Engineer: The target is bacterial universal stress protein A: MITIMPETEDNVLAVKATEMLTSEDYEAVFIPQLKQMIAQFGKIRVLFYLDKNFTGWELGAAWDDAVFGLQHRHDFEKVAVVGDQQWVAWATKVGSYFMDGQGATYKLSEFQDAVDWIKQ

The starting design is a 93-residue minibinder: GVFERFYRYMDRLFRRLRELIDESEELRAEEPEVAALMAELMQIMPQVFKAEGEDEDDEEEEEKVEKALDRLERRLERVIERLRRRRRRRRAQ

A model of the two together, with the target as the first chain:
């Protein structure tokens, strides 16, 4: 499930990921919001909060994320991934090779640091 | 661990791919395959670190993850080599 967090404001989109993410989560919630904000602001920032019960992506969701990210790689200026999973830092680093902006990772206990950074 | 050596090698390959991705029309032709590689990686990564629980003896699951990572590595190497070959042919012509 993807839900929009109250820290969302201006060109910053903050979302929380819980359980298994589906193509419906991306196509009905995440991508429409991303497209609207890119159209309004040009370059945007995303905070992606991975809850403790986050288990991954369905193939359709992973495909939607990868395709959208590559097609819009010049439209992201900052991406923060917040999560305690050990693979998060490496995955964020790899993703950052395919965008103009900066990527950063934070533990769940560092959520406010991530919010502060993404809004700088 | 074996996954840590894999991460270093995959990181080098993705960095090389990034250096190539914006430079030519051939990179644009490979973007669908790059998206597919990234999607498969996103699905596998949560499984790579599932060793955090008390269930650590699932040798069959670990083997499936290793095989999936090997396939990703080979596919990524093929994309990189195709781009390098196309680049060499253009420079020779």
């Amino acid at each position: 499930m993807i839900t929009i967090m109250p820290e969302t404001e201006d060109n910053v989109l903050a979302v929380k990921a819980t359980e298994m993410l589906t193509s419906e989560d991306y196509e009905a919630v995440f991508i429409p919001q991303l497209k609207q904000m890119i159209a309004q602001f040009g370059k945007i920032r995303v905070l992606f909060y991975l809850d403790k019960n986050f288990t991954g992506w369905e193939l359709g969701a992973a495909w939607d994320d990868a395709v959208f990210g590559l097609q819009h790689r010049h439209d992201f200026e900052k991406v923060a991934v917040v999560g305690d999973q050990q693979w998060v830092a490496w995955a964020t680093k790899v993703g950052s090779y395919f965008m103009d902006g900066q990527g950063a990772t934070y533990k769940l206990s560092e959520f406010q640091d991530a919010v502060d950074w993404i809004k700088q | 661990g074996v996954f840590e050596r894999f991460y270093r090698y995959m990181d080098r390959l993705f960095r090389r791919l990034r250096e190539l991705i914006d430079e030519s029309e051939e990179l644009r032709a490979e973007e669908p395959e790059v998206a597919a590689l990234m999607a498969e990686l996103m699905q596998i990564m949560p499984q790579v670190f599932k060793a955090e629980g008390e269930d650590e003896d699932d040798e069959e699951e670990e083997e499936k993850v290793e095989k999936a990572l090997d396939r990703l590595e080979r596919r990524l190497e093929r994309v990189i080599e195709r781009l390098r070959r196309r680049r060499r042919r253009r420079r020779a012509q």

How does it sit?

Analyst: Every structure and binding effect here is computed, with nothing made or measured. The binder's first helix lies along target Trp90, Lys93, Val94, Tyr97 and Phe98. Its second runs from target Leu70 past Trp63 and Trp57 to Trp87, and the connecting loop reaches target Arg73.

Engineer: The first step is R18Y+F49V. Binder Arg18 lies against target Tyr97 and Phe98, hydrogen-bonding to the Tyr97 backbone, while binder Phe49 meets target Gln86 and Trp87.

Analyst: Predicted affinity falls sharply, and no reliable pose emerges. Tyrosine may not reproduce arginine's hydrogen bond, and valine offers less surface than phenylalanine, but either edit could be responsible.

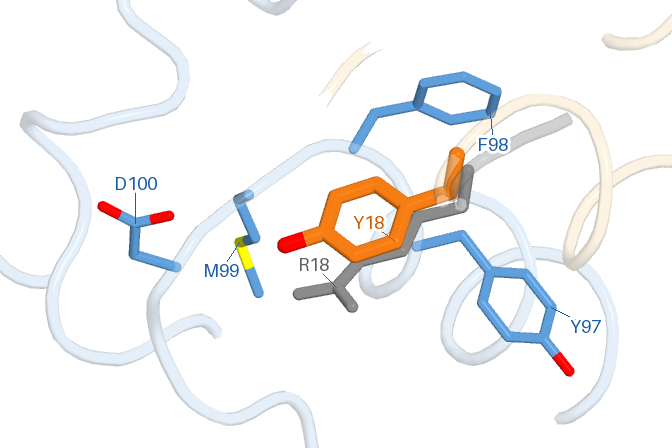
R18Y near target Tyr97 and Phe98, with the old side chain gray, the new one orange and target residues blue. Here and below, any dashes link polar atoms that lie close in one sampled model; the text goes by what most predictions agree on, which may be fewer bonds.

Engineer: What about M10H+E52V? Binder Met10 touches target Trp90, and binder Glu52 has no lasting contact.

Analyst: The pair is predicted to impair binding severely, leaving the pose uncertain. Polar histidine may be a poor substitute for methionine against that ring.

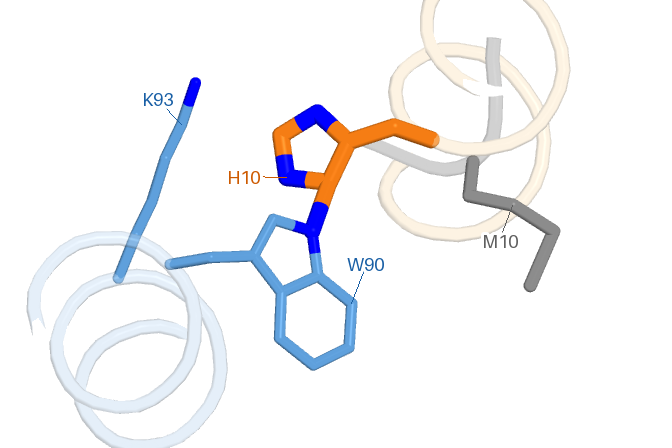
M10H beside target Trp90 and Lys93.

Engineer: Next is D11M+A35L. Binder Asp11 forms a salt bridge with target Lys93 and a hydrogen bond with Tyr97. Binder Ala35 nestles against target Trp63, Ala66 and Val67.

Analyst: Predicted affinity drops steeply. Methionine touches target Lys93, Val94 and Tyr97 but forms neither polar bond. Leucine keeps alanine's neighbors, yet binder Val34 and Leu41 lose their contacts, so its bulk may displace the helix.

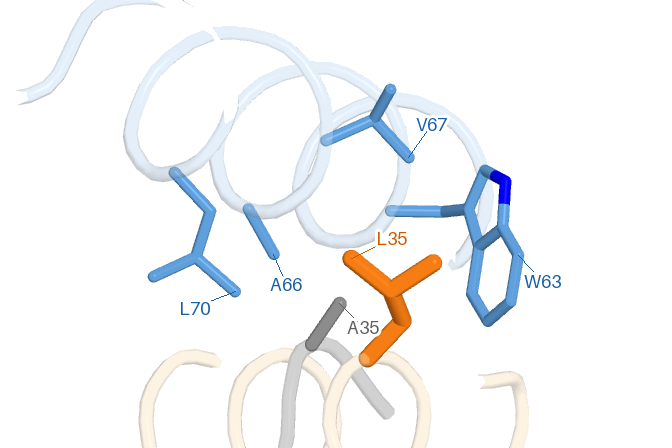
A35L among target Trp63, Ala66, Val67 and Leu70.

Engineer: And L41V+F49M? Binder Leu41 rests on target Trp90, and binder Phe49 on target Gln86 and Trp87.

Analyst: Together they are predicted to impair binding greatly. Valine still reaches Trp90, while methionine keeps only Trp87. A shorter side chain and a missing ring probably make the packing less snug.

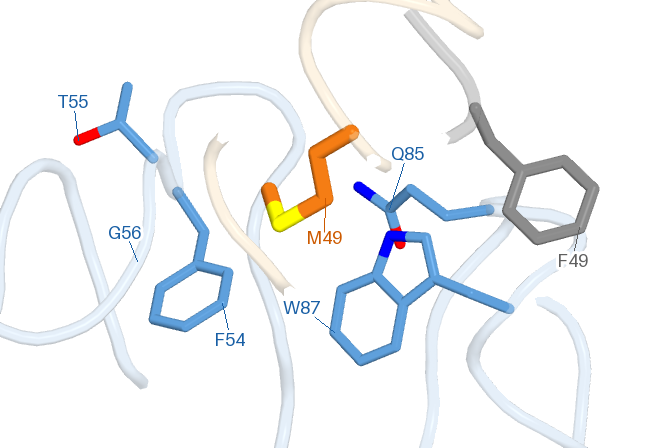
F49M near target Gln85 and Trp87, with the old binder laid onto the new pose.

Engineer: In D22N+M45W, binder Asp22 starts with a salt bridge to target Arg73, and binder Met45 touches target Trp87 and Trp90.

Analyst: Predicted affinity falls a long way, with no dependable pose. Neutral asparagine cannot form a salt bridge, and tryptophan may crowd the target's rings.

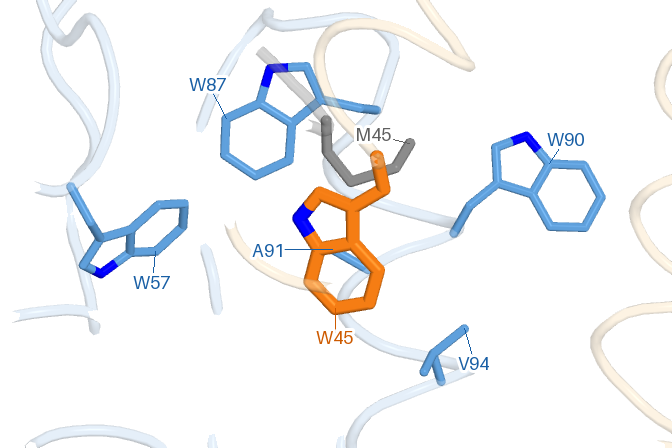
M45W among target Trp57, Trp87 and Trp90.

Engineer: How does A35S+A36R fare? Binder Ala35 contacts target Trp63, Ala66 and Val67, while binder Ala36 only grazes Trp63.

Analyst: It is predicted to impair binding heavily. Arginine lies against target Trp63, but serine loses Ala66. A hydroxyl may be unwelcome in this nonpolar patch, though arginine could share the blame.

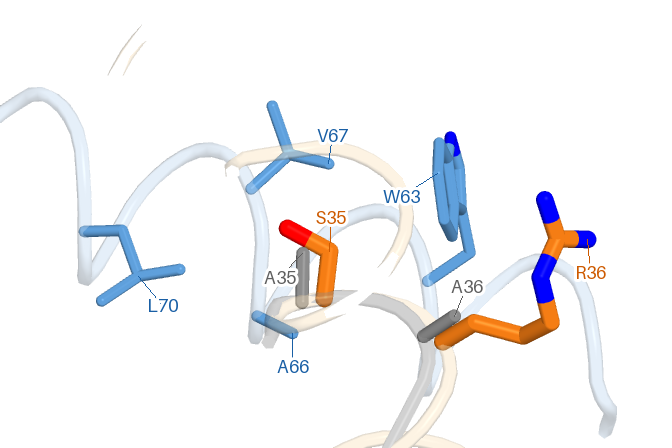
A35S+A36R beside target Trp63, Ala66 and Val67.

Engineer: Take R15S+F49Q. Binder Arg15 hydrogen-bonds to target Tyr97 but sits near the like charge of Lys93. Binder Phe49 covers target Gln86 and Trp87.

Analyst: Predicted affinity falls. Serine removes the repulsion and still touches Tyr97, without the hydrogen bond. Glutamine reaches target Gln85 and hydrogen-bonds to Trp87 and the Gln86 backbone. Such bonds compete with water and may not repay the loss of a ring.

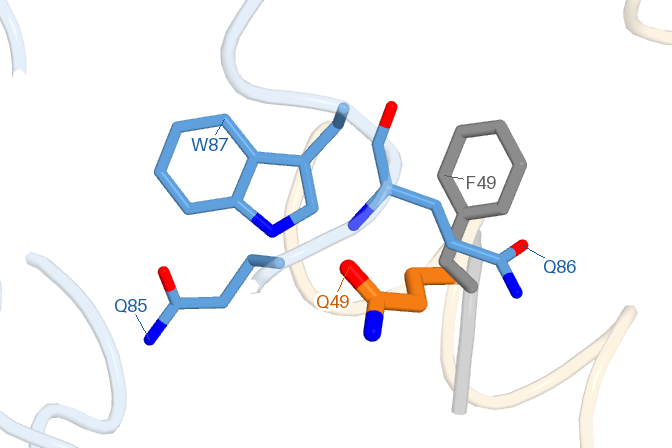
F49Q with target Gln85, Gln86 and Trp87.

Engineer: Then A35F+E52L? Binder Ala35 faces target Trp63, Ala66 and Val67, and binder Glu52 has no steady partner.

Analyst: The predicted loss of affinity is large, and no pose is convincing. Along with the leucine and serine variants, this suggests position 35 needs something both small and nonpolar, although each came with another edit.

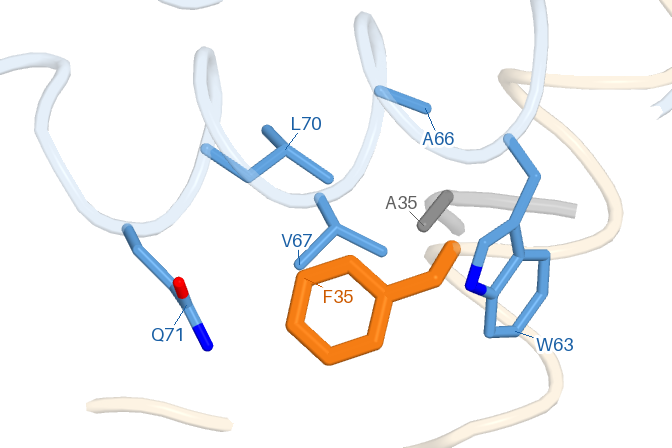
A35F against target Trp63, Ala66, Val67 and Leu70.

Engineer: Consider Q43V+M45F. Binder Gln43 touches target Leu59 and hydrogen-bonds to the Trp57 backbone. Binder Met45 meets target Trp87 and Trp90.

Analyst: This is predicted to impair binding. Valine keeps Leu59 but loses the hydrogen bond. Phenylalanine adds target Ala91 and Val94, while binder Leu41 leaves Trp90. As with tryptophan, a rigid ring may fit less well than flexible methionine.

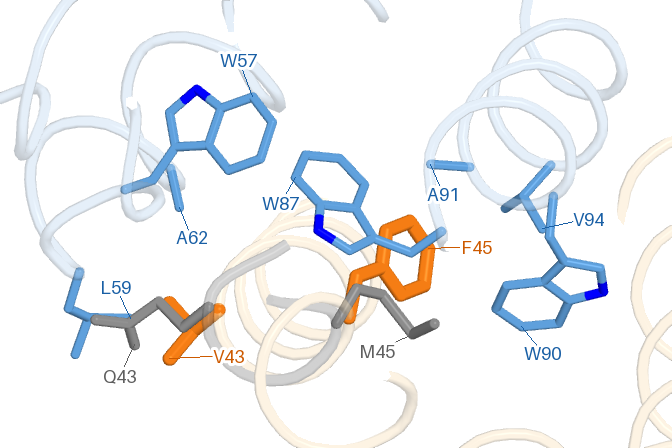
Q43V+M45F near target Trp57, Leu59, Trp87 and Trp90.

Engineer: What happens with M10V+E52Y? Binder Met10 leans on target Trp90, and binder Glu52 holds no contact.

Analyst: Predicted affinity declines. Valine still touches Trp90 and tyrosine finds no partner, so the contacts don't explain it. Every pair replacing Glu52 has fared worse, so that edit may matter too.

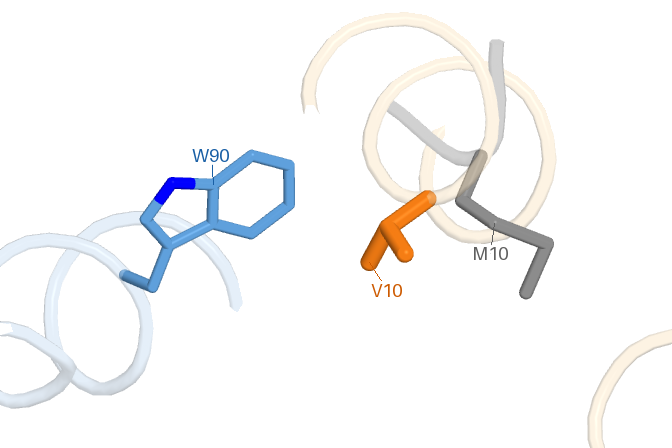
M10V next to target Trp90.

Engineer: Now P32L+G53E. Binder Pro32 just brushes target Trp63, and binder Gly53 makes no stable contact.

Analyst: The pair is predicted to improve binding and carries forward. Leucine settles against target Trp63, while glutamate skims Gln86. The backbones of binder Asp22 and Glu23 gain hydrogen bonds to target Arg73 and His74, respectively. Binder Phe14 picks up target Trp90 as Met10 slips away. Leucine plausibly covers more of Trp63, and replacing proline and glycine may steady the helix.

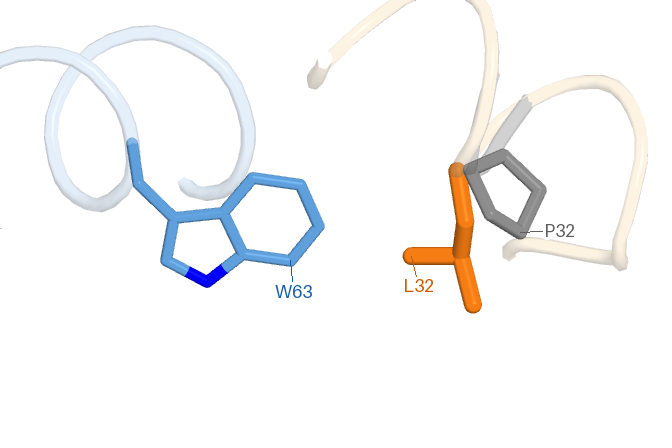
P32L beside target Trp63.

Engineer: On that design, what about M10I+D11E? Binder Met10 now hardly reaches target Trp90, and binder Asp11 bonds to target Lys93 and Tyr97.

Analyst: Predicted affinity rises, making this the best design so far. Isoleucine restores packing against Trp90, though binder Phe14 loses target Trp90 and Tyr97. Glutamate keeps both polar bonds and adds packing against target Lys93 and Val94. It seems to combine methionine's reach with aspartate's charge, but neither edit can be credited alone.

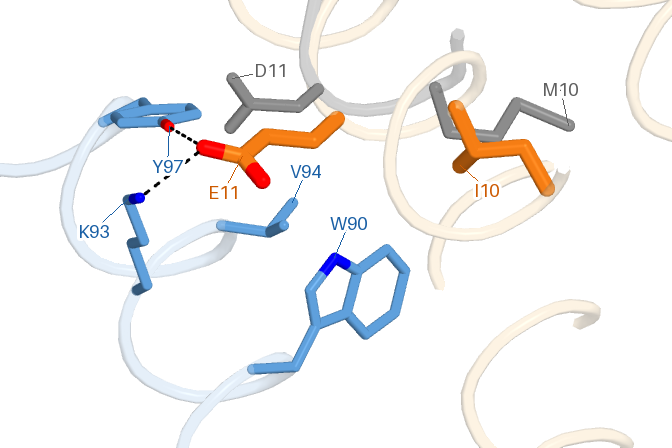
M10I+D11E with target Trp90, Lys93, Val94 and Tyr97.

Engineer: I21L+L27E is in the loop. Binder Ile21 touches target Phe98, and binder Leu27 meets target Leu70 and Gln71.

Analyst: These edits are predicted to impair binding. The new leucine keeps Phe98, but glutamate finds no partner. The loop's backbone bonds to target Arg73 and His74 vanish, and binder Leu17 leaves Phe98. Leu27 may be a hydrophobic anchor for the loop.

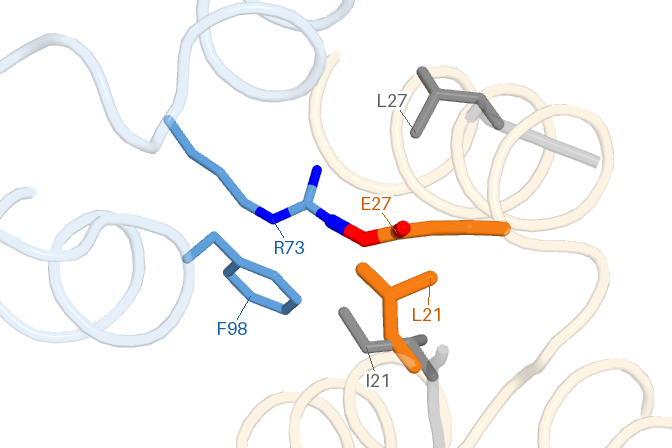
I21L+L27E near target Arg73 and Phe98, with the old binder laid onto the new pose.

Engineer: And I10T+E11D? Binder Ile10 sits against target Trp90. Binder Glu11 bonds to target Lys93 and Tyr97 and packs against them and Val94.

Analyst: Predicted affinity goes down. Threonine trades packing for a hydrogen bond to Trp90, and aspartate keeps the polar bonds without the packing. Nonpolar contact seems to matter along this stretch.

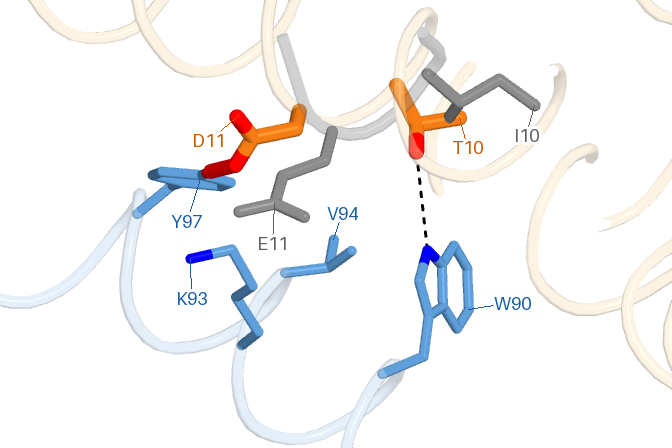
I10T+E11D with target Trp90, Lys93, Val94 and Tyr97.

Engineer: Next comes V34I+E62I. Binder Val34 touches target Leu70, while binder Glu62, in the third helix, has no regular contact.

Analyst: This step is predicted to improve binding, and both edits stay. Ile34 keeps Leu70, binder Ala35 regains target Trp63, and binder Phe49 adds target Trp90. The extra carbon at 34 may seat the helix better. Binder Ile62 finds no partner, so any contribution is probably indirect.

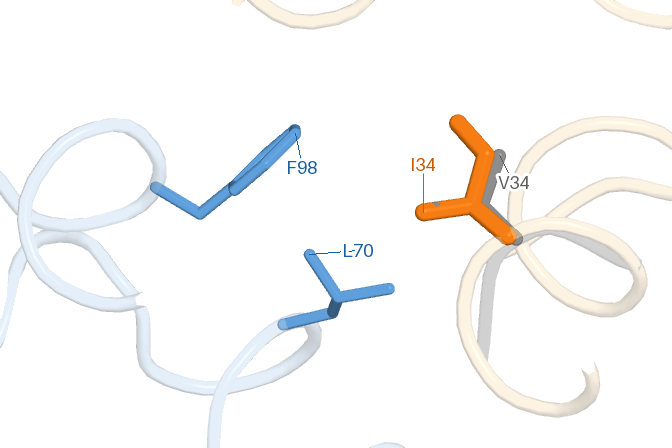
V34I near target Leu70 and Phe98.

Engineer: What of Y7A+E26G? Binder Tyr7 lies against target Trp90 and hydrogen-bonds to it through a backbone atom. Binder Glu26 has no persistent contact.

Analyst: Predicted affinity falls markedly. Alanine still touches Trp90 but loses the hydrogen bond. Binder Asp22 regains its salt bridge to target Arg73, yet the loop's backbone bonds to Arg73 and His74 disappear. Alanine probably covers too little of the ring, and glycine may loosen the loop.

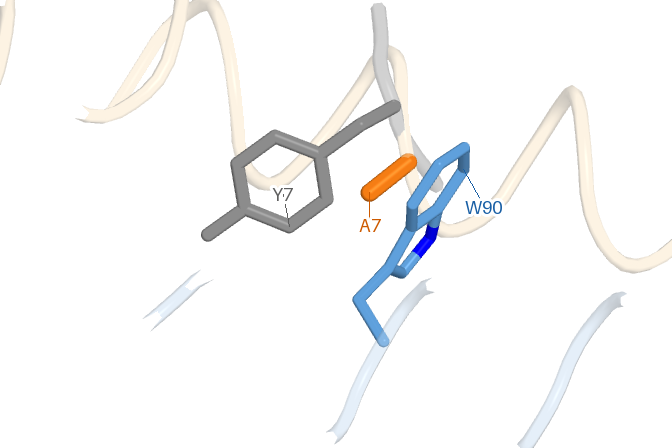
Y7A next to target Trp90.

Engineer: How about K50R+E81R? Neither binder Lys50 nor Glu81 stays in contact with the target.

Analyst: Predicted binding is essentially unchanged, so the best design so far stands. Neither arginine engages the target, which probably explains it.

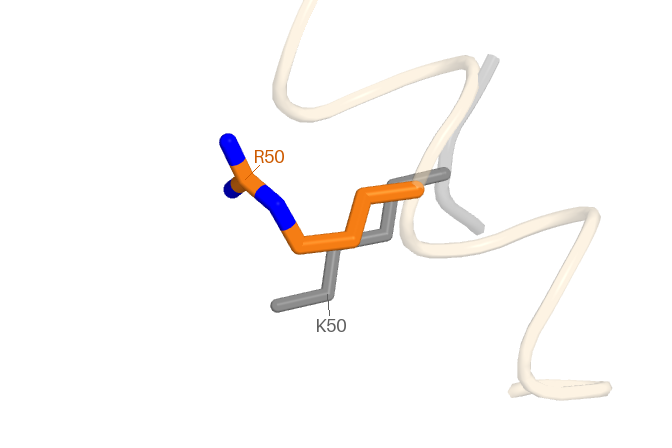
K50R, with no target residue close enough to be drawn.

Engineer: Which design comes out best overall?

Analyst: The one carrying M10I+D11E+P32L+V34I+G53E+E62I. It has a confidently modelled interface and is predicted to bind far better than the start. Its sequence is: GVFERFYRYIERLFRRLRELIDESEELRAEELEIAALMAELMQIMPQVFKAEEEDEDDEEEIEKVEKALDRLERRLERVIERLRRRRRRRRAQ

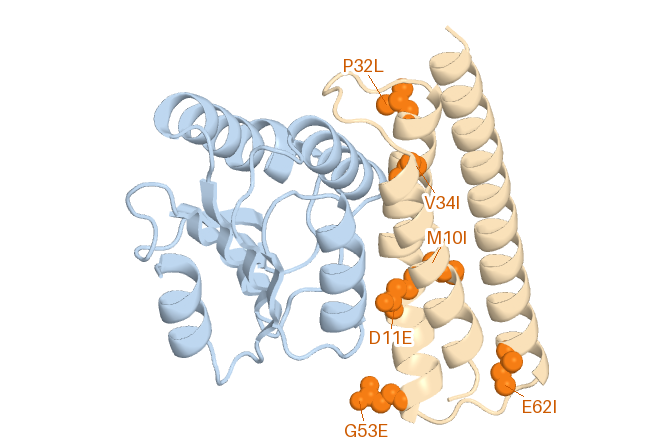
The final complex, with the target pale blue, the binder pale orange and side chains that differ from the start as orange spheres.

Engineer: So what does this target want from a binder?

Analyst: The predictions favor close nonpolar packing over its aromatic residues, supported by polar bonds, though paired edits leave individual roles inferred. On the binder's first helix, that means Tyr7 and Ile10 against target Trp90, Phe14 against Phe98, a long acidic side chain at 11 for Lys93 and Tyr97, and Arg18 for the Tyr97 backbone. In the loop, they favor hydrophobic Leu27 and backbone bonds to target Arg73 and His74.

On the second helix, they favor binder Leu32 against target Trp63, Ile34 against Leu70, and a small, nonpolar Ala35. Binder Gln43 bonds to the target's Trp57 backbone, while flexible Met45 and aromatic Phe49 cover target Trp90 and Trp87. They disfavor bulk or polarity at binder position 35, rings at 45, polar side chains at 10 or 27, and giving up the charge at 11 or the rings at 7 and 49.